# Tuning a nanobody against a TerB family protein

The target is a TerB family tellurite resistance protein from Flavobacteriia.

Target sequence: MKDYKTNWTKDEFKAYLLIYCANADFDESKEEKTFIKSHTTIENFDDIQREFDEDSDFTSIQKIQWSLNNHGYTESETEVLLQDIKDLFVSDHHYTLLERNIYTVLKRLFKS

Starting nanobody, numbered sequentially rather than by an antibody scheme: EVQLVESGGGLVQAGGSLRLSCVASGITLSLGFAAWYRQPPGNERDWVATIMSNFPDYADSVKGRFTVSRDNAKNTLYLQMNSLEPEDTATYYCWDRGNRIWGQGTLVTVSS

Predicted structure:
């Protein structure tokens, strides 16, 4: 459980979260990757991508939940994150079954 | 050899109940995102229920009738299906995101 704390900036967390979502079926499109890079202002995108690639699914979920719950996000900011996730999923015109599913569950997680 | 094996399908009359099991072998189920999907005859695969860590969610068409759960000790994902309707007739598949693997499916037929 000690691997769940993050030291991310808000933009690093946003990049991680969007990468997690773009990999709903592990078929991240070039359009989705472009969306993520244009909607975050981080210089270390490749480091965040590598961290995601090395994390188990459980670890990713715990890091996301920890980051949401620990002193960085208002309800308003959470709604913006949810909108960015939805915009990511429609960015390549292929809002897949797995993407709709993960959005629905993340929305519930964010409001718990 | 790595696989997910669904079982518990069969023929049931409308109003009846079934419990589906999805047992992982050769791997441990991730504690992350796992889901049930179904494919009605002649139709595309559609979402039924998700458990993300310990947060369940459901498609509107099954909410209140179906319950998803996970038993980590048995390495098994469950779907309890109550008040079955003919429209629930489908092949049911489990998916475990962390292991990137689909099950082979179990057929549920609901007669009127």

All structures and binding outcomes here are computed, not measured.

## Step 1

Do G32K, T50V and R100Y damage the interface? In the starting design, our first baseline, binder G32 grazes target D57, F58 and I61. T50 hydrogen-bonds to target N101 and touches V105, while R100 rests on target F26.

Prediction: Yes, binding likely suffers badly, and no reliable pose emerges. Lysine may crowd the space beside glycine, and valine cannot make threonine's hydrogen bond. The baseline stays.

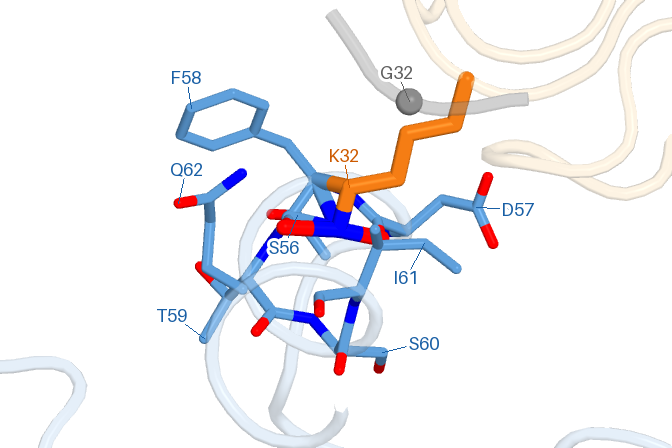
G32K near target D57, F58 and I61, with the old side chain gray, the new one orange and target residues blue. Here and below, any dashes link polar atoms that lie close in one sampled model; the discussion ignores those that don't recur across predictions.

## Step 2

Is the interaction reinforced by S53N, D57P and R97L? Binder S53 skims target F58, I61 and Q62, and binder D57 forms a salt bridge with target R108. R97 pairs with target D57 and hydrogen-bonds to the backbone of target Y20 and N23.

Prediction: No, it is likely severely undermined, with no convincing placement. Removing the charged partners from both salt bridges is a plausible cause.

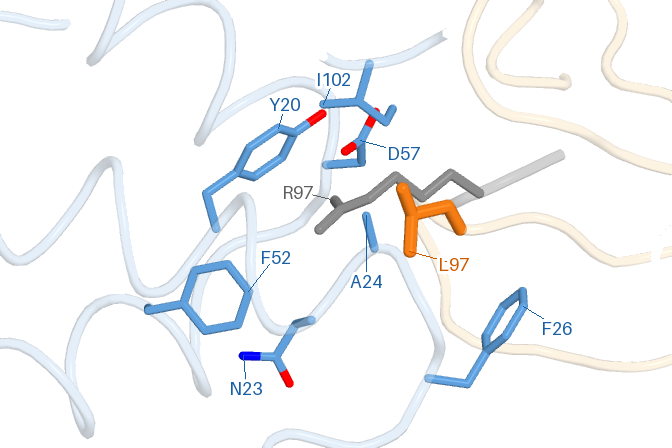
R97L beside target Y20, N23 and D57.

## Step 3

Does binding survive L31I, G32L and R97Y intact? Binder L31 leans on target F58, G32 lies close by, and R97 holds target Y20, N23 and D57.

Prediction: No, it weakens sharply, and the pose is uncertain. Tyrosine lacks arginine's charge and leucine needs more room than glycine, so either could be responsible.

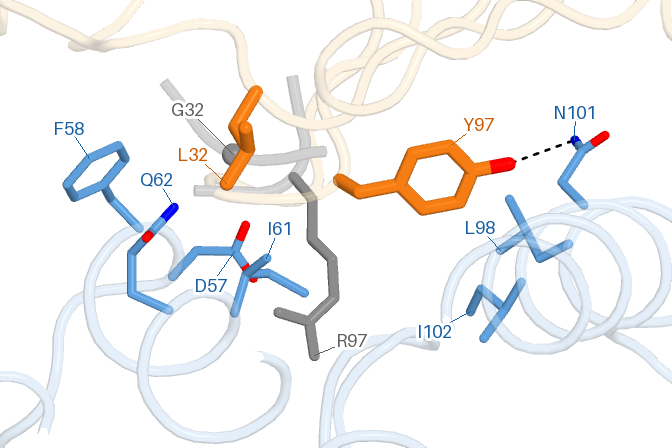
R97Y and G32L with target D57, F58, I61 and I102.

## Step 4

Would G32P, F55M and D57S harm the interface? Binder G32 borders target F58, F55 contacts target L109, and binder D57 pairs with target R108.

Prediction: Yes, binding likely suffers greatly, and no dependable complex forms. Proline may distort the first binding loop, CDR1, while the second, CDR2, gives up an aromatic ring and a charge.

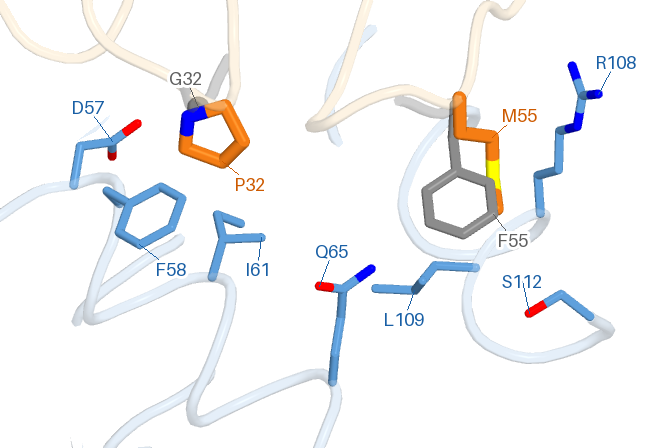
F55M and G32P with target F58, I61, R108 and L109.

## Step 5

Are S30G, T50Y and R100S likely to strengthen the interaction? Binder S30 brushes target D57, T50 meets target N101 and V105, and R100 lies against target F26.

Prediction: No, it is likely much weaker, with no settled pose. Tyrosine may be too bulky against the target helix, and serine too short to reach target F26.

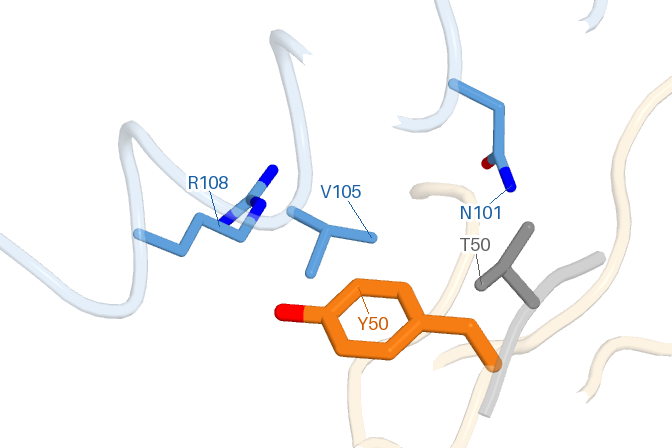
T50Y beside target N101, V105 and R108.

## Step 6

Does binding come through S30V and R100H intact? Binder S30 has only a glancing contact with target D57, and R100 sits on target F26.

Prediction: No, it weakens. V30 reaches target F58 as binder L31 loses it, and H100 trades target F26 for D25. Binder F33 and W47 also lose interactions with target N101. The new contacts apparently do not repay these losses, and the starting design remains the baseline.

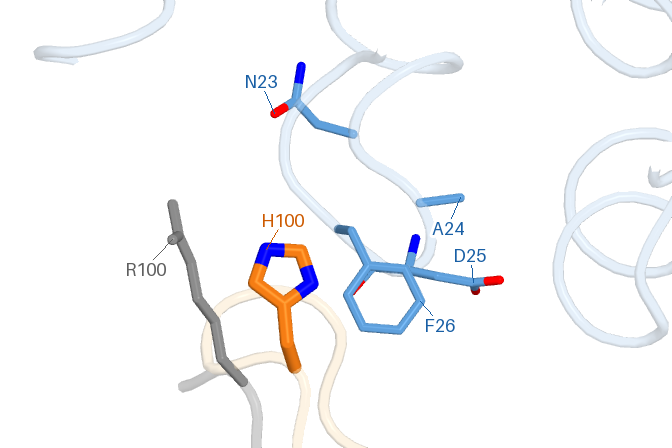
R100H near target D25 and F26.

## Step 7

Do M52F and N54F damage the interface? Binder M52 nestles among target Y20, I61, V105 and L106, while N54 has no lasting contact.

Prediction: No, they likely benefit binding. F52 touches target Y20, I61, V105 and L109, and F54 reaches target F58. Aromatic rings probably cover this hydrophobic surface more fully, though neither mutation is tested alone. Both enter the baseline.

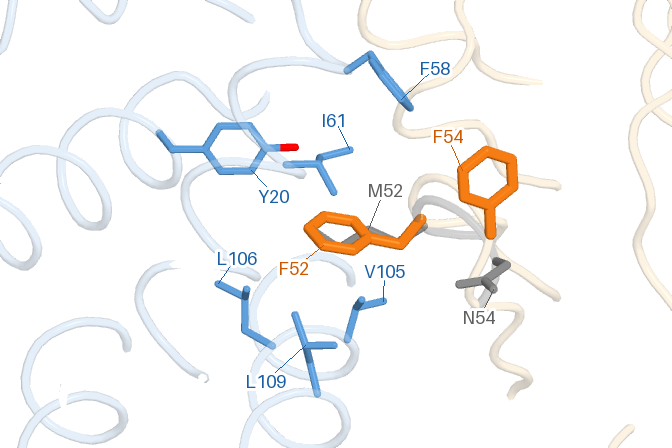
M52F and N54F with target Y20, F58, I61, V105 and L109.

## Step 8

Is the interaction reinforced by L31S, D57T and Y58D? Binder L31 touches target F58. Binder D57 forms a salt bridge with target R108, which binder Y58 hardly reaches.

Prediction: Yes, likely reinforced. S31 still meets target F58. T57 touches target V105 and hydrogen-bonds to target R108, as does the backbone of binder D58. This mix of packing and hydrogen bonding may outweigh the old salt bridge. All three mutations carry forward.

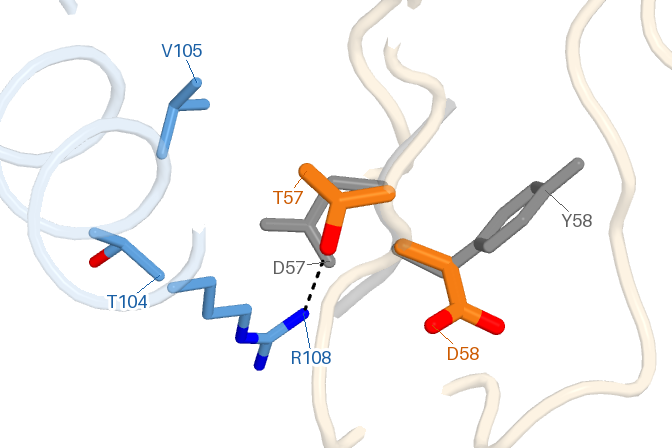
D57T and Y58D beside target T104, V105 and R108.

## Step 9

Does binding survive S53K, R97A and G98S intact? Binder S53 touches target I61 and hydrogen-bonds to Q62. R97 engages target Y20, N23, F26 and D57, and G98 grazes that same aspartate.

Prediction: No, it weakens drastically, leaving no trustworthy pose. Alanine cannot supply arginine's polar contacts, a likely cause, although the other mutations may contribute. The baseline stays.

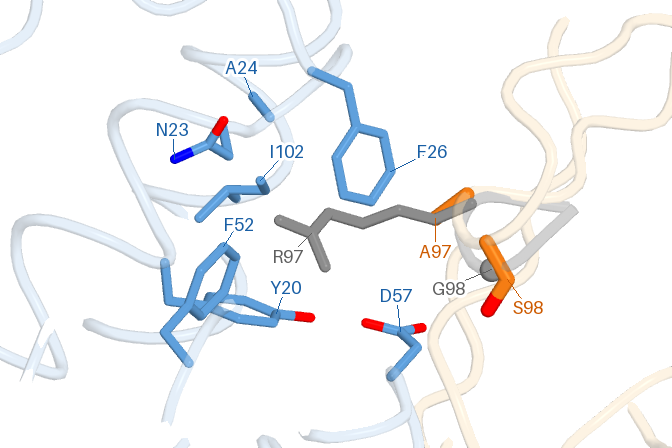
R97A and G98S overlaid on the earlier design's pose, near target Y20, N23 and D57.

## Step 10

Would S30R, G32E and R97E harm the interface? Binder S30 and G32 lie at the edge of target D57 and F58, and R97 makes the salt bridge to target D57.

Prediction: Yes, binding likely suffers heavily, and the placement is unresolved. The glutamates bring negative charge toward target D57, probably turning attraction into repulsion.

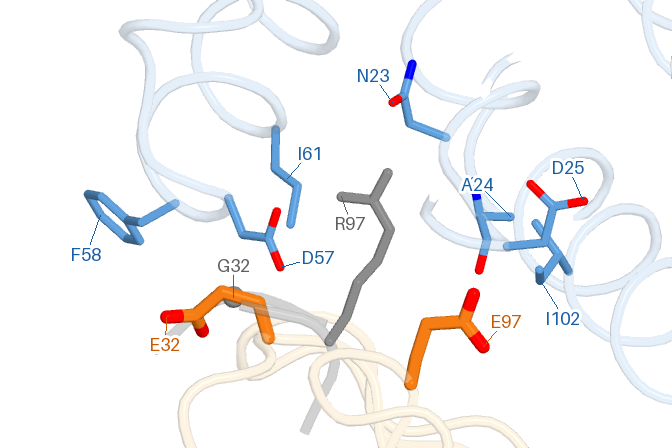
R97E and G32E with target N23, D25, D57 and F58.

## Step 11

Are T28G and P56E likely to reinforce the interaction? Neither binder residue touches the target consistently in the baseline.

Prediction: No, it is likely left about as is. The new residues also make no lasting contact, which may explain the tolerance despite some shifts in packing elsewhere. Neither is kept.

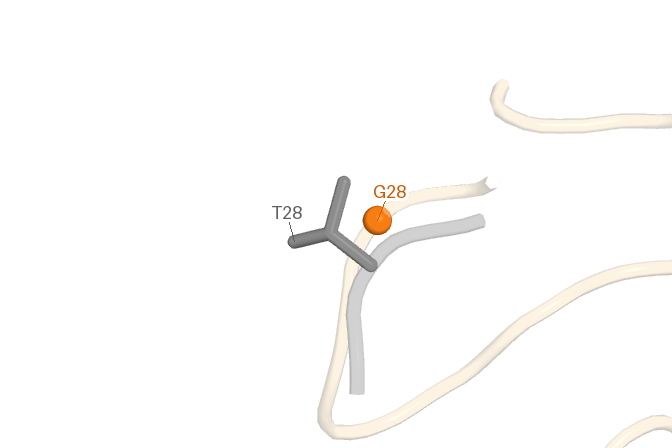
T28G, with no target residue near enough to draw.

## Step 12

Does binding withstand F55Y and D58Y? Binder F55 lies against target R108 and L109, and the backbone of D58 hydrogen-bonds to target R108.

Prediction: No, it weakens greatly. Y58 preserves the backbone bond, but Y55 keeps only target L109, and binder T57 loses its hydrogen bond to target R108. The added hydroxyl at 55 may sit poorly on this surface, though the contacts do not fully explain so large a drop.

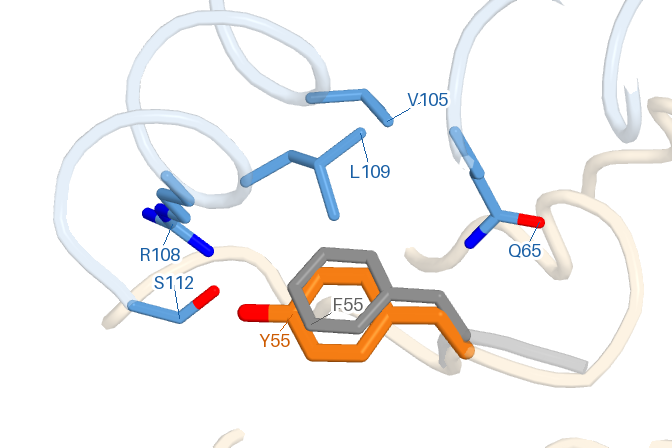
F55Y beside target R108, L109 and S112.

## Step 13

Do F52M, D58Y and R100K damage the interface? Binder F52 sits among target Y20, I61, V105, L106 and L109. D58 bonds through its backbone to target R108, and R100 rests on target F26.

Prediction: Yes, binding likely suffers. Y58 keeps the backbone bond, but M52 misses target Y20 and L106, and K100 leaves target F26 for N23 and D25. Poorer coverage of hydrophobic side chains is a reasonable explanation.

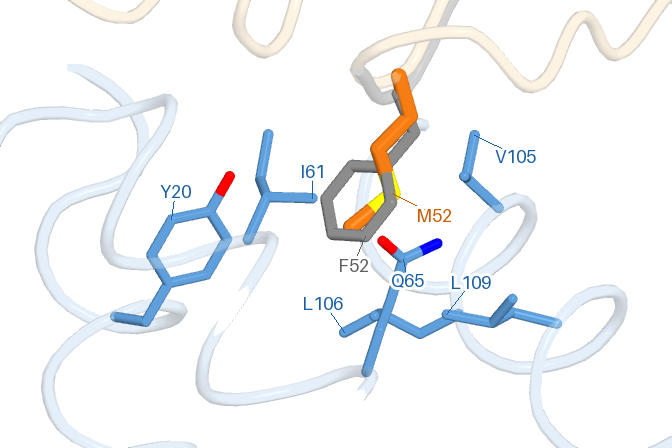
F52M among target Y20, I61, V105, L106 and L109.

## Step 14

Is the interaction strengthened by F52N and F55V? Binder F52 occupies the hydrophobic patch around target I61 and V105, and F55 covers neighboring target R108 and L109.

Prediction: No, it is likely deeply undermined, and no credible pose appears. Polar asparagine and short valine are probably poor substitutes for rings on this largely nonpolar surface.

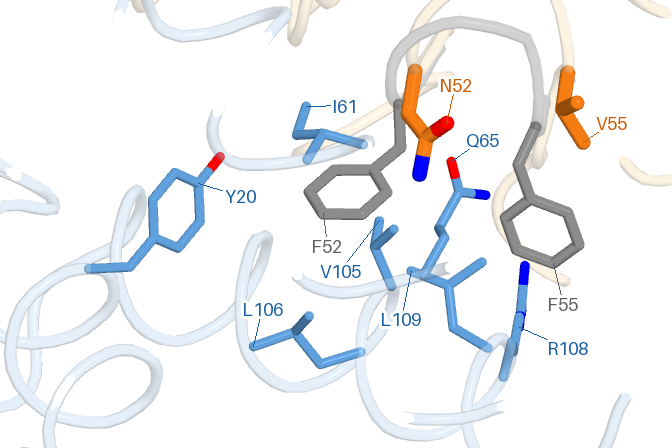
F52N and F55V with target I61, V105, R108 and L109.

## Step 15

Does binding survive F52I, T57Q and R100M intact? Binder F52 spans the hydrophobic patch, T57 touches target V105 and hydrogen-bonds to R108, and R100 contacts target F26.

Prediction: No, it weakens. I52 reaches only target I61 and V105, Q57 touches target V105 and R108 without the hydrogen bond, and M100 meets target D25 and F26. Hydrophobicity alone may be insufficient at 52, where size and shape also seem to matter.

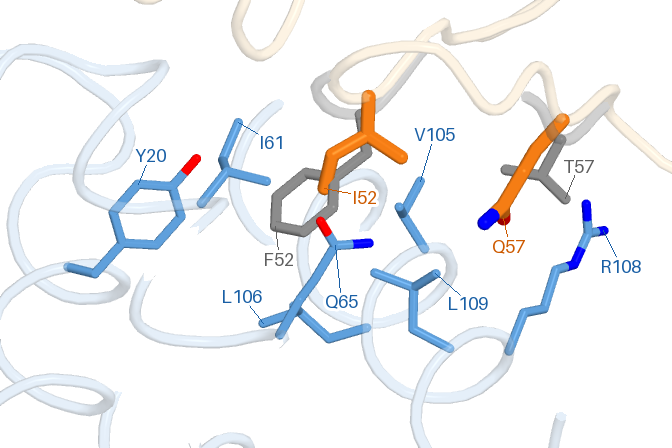
F52I and T57Q with target Y20, I61, V105 and R108.

## Step 16

Would S31T, F33N and R97S harm the interface? Binder S31 touches target F58. F33 contacts target N101 and I102 and bonds through its backbone to target D57. R97 grips target Y20, N23, F26 and D57.

Prediction: Yes, binding likely suffers severely. T31 keeps its contact, but N33 retains only the backbone bond, and S97 scarcely reaches target A24 and D57. Losing the arginine's network along with nearby packing probably explains the fall.

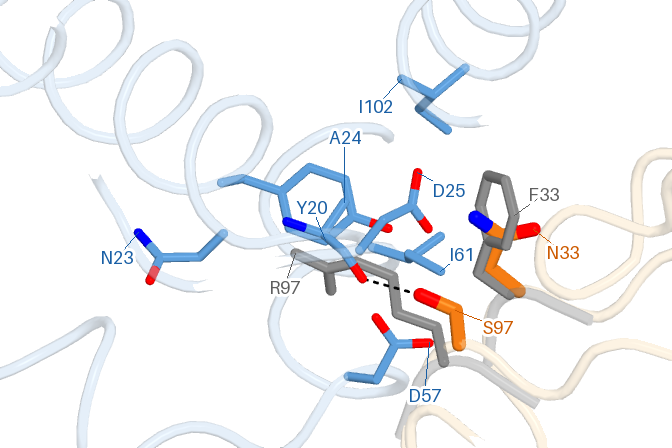
R97S and F33N near target Y20, N23, D57 and I102.

## Step 17

Are S31K, F54N and D58Y likely to reinforce the interaction? Binder S31 and F54 both touch target F58, and the D58 backbone bonds to target R108.

Prediction: No, it is likely about unchanged, so the baseline stays. K31 and Y58 preserve their contacts, while N54 leaves target F58 and just brushes Q65. This tolerance hints that M52F mattered more in step 7 and F55Y in step 12, although effects here could cancel.

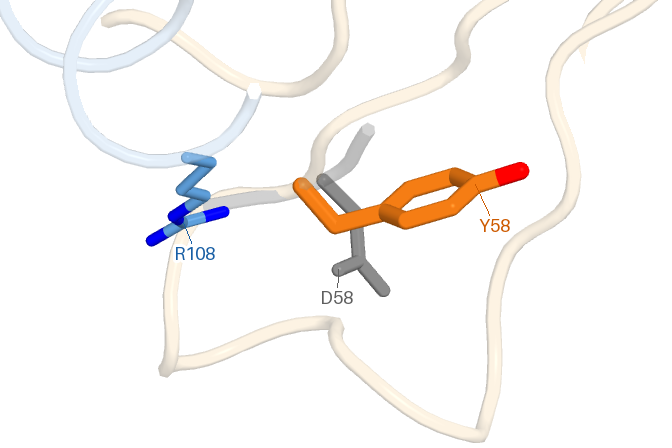
D58Y beside target R108.

## Step 18

Does binding come through L29S, F33L and S53G intact? Binder L29 has no stable contact, F33 meets target D57, N101 and I102, and S53 engages target I61 and Q62.

Prediction: Yes, and it improves. L33 retains target D57 and I102, while S29 and G53 only graze the surface. New backbone hydrogen bonds link binder S30 to target F58 and binder G32 to target D57, though binder Y37 and W47 lose their hydrogen bonds to target N101. Smaller side chains may let CDR1 settle closer. All three mutations join the baseline.

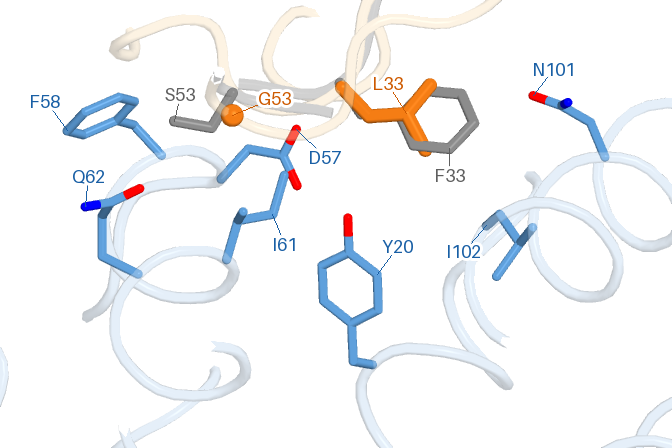
F33L and S53G with target D57, I61, Q62 and I102.

## Step 19

Do G32F and R100A damage the interface? The binder's G32 backbone bonds to target D57, while R100 rests on target F26 and hydrogen-bonds to its backbone.

Prediction: Yes, binding likely suffers greatly. F32 keeps its bond and adds contacts with target F58 and I61, but binder S30 and F54 lose their hold on target F58. A100 touches target F26 without the hydrogen bond. The new ring may displace its neighbors, and the missing arginine may add to the cost.

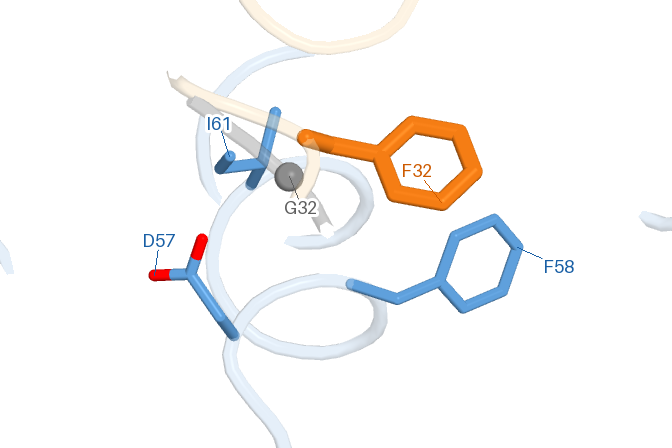
G32F against target D57, F58 and I61.

## The final design

The best design is the baseline from step 18, carrying L29S, L31S, F33L, M52F, S53G, N54F, D57T and Y58D. It is predicted to bind far better than the starting nanobody, and its interface is modelled with confidence.

Final sequence: EVQLVESGGGLVQAGGSLRLSCVASGITSSSGLAAWYRQPPGNERDWVATIFGFFPTDADSVKGRFTVSRDNAKNTLYLQMNSLEPEDTATYYCWDRGNRIWGQGTLVTVSS

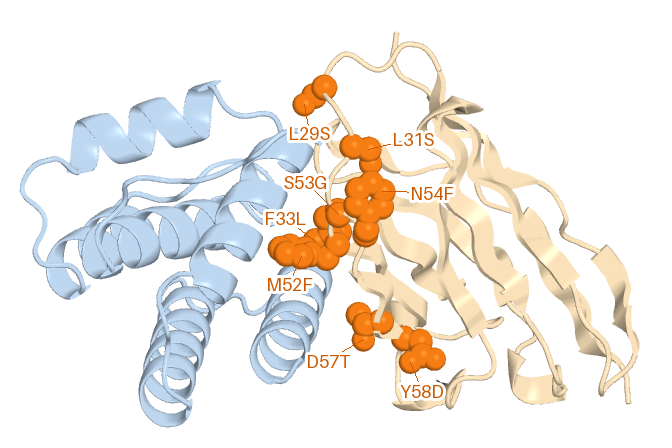
The whole final complex, with the target pale blue, the binder pale orange and side chains that differ from the start as orange spheres.

## What this target wants from a binder

The predictions favor phenylalanine at binder 52, covering target Y20, I61, V105, L106 and L109, and another at 55 against target R108, L109 and S112. Nearby, binder T57 and the D58 backbone hydrogen-bond to target R108, while binder D60 supplies a salt bridge.

They also favor arginine at 97, to pair with target D57 and bond to the backbone of Y20 and N23, and at 100, against target F26. In CDR1, glycine at 32 with leucine at 33 appears to suit a close backbone approach to target D57 and F58. A small polar threonine fits at 50, beside target N101. Binder Y37, W95 and W102 provide aromatic packing on target L98, but no step tests them.

Binder positions 28, 31, 54, 56 and 58 look more forgiving. The predictions argue against replacing G32, R97 or R100, bringing negative charge toward target D57, and making 52 or 55 smaller or more polar. Because every step combines mutations, these preferences are inferred from recurring patterns.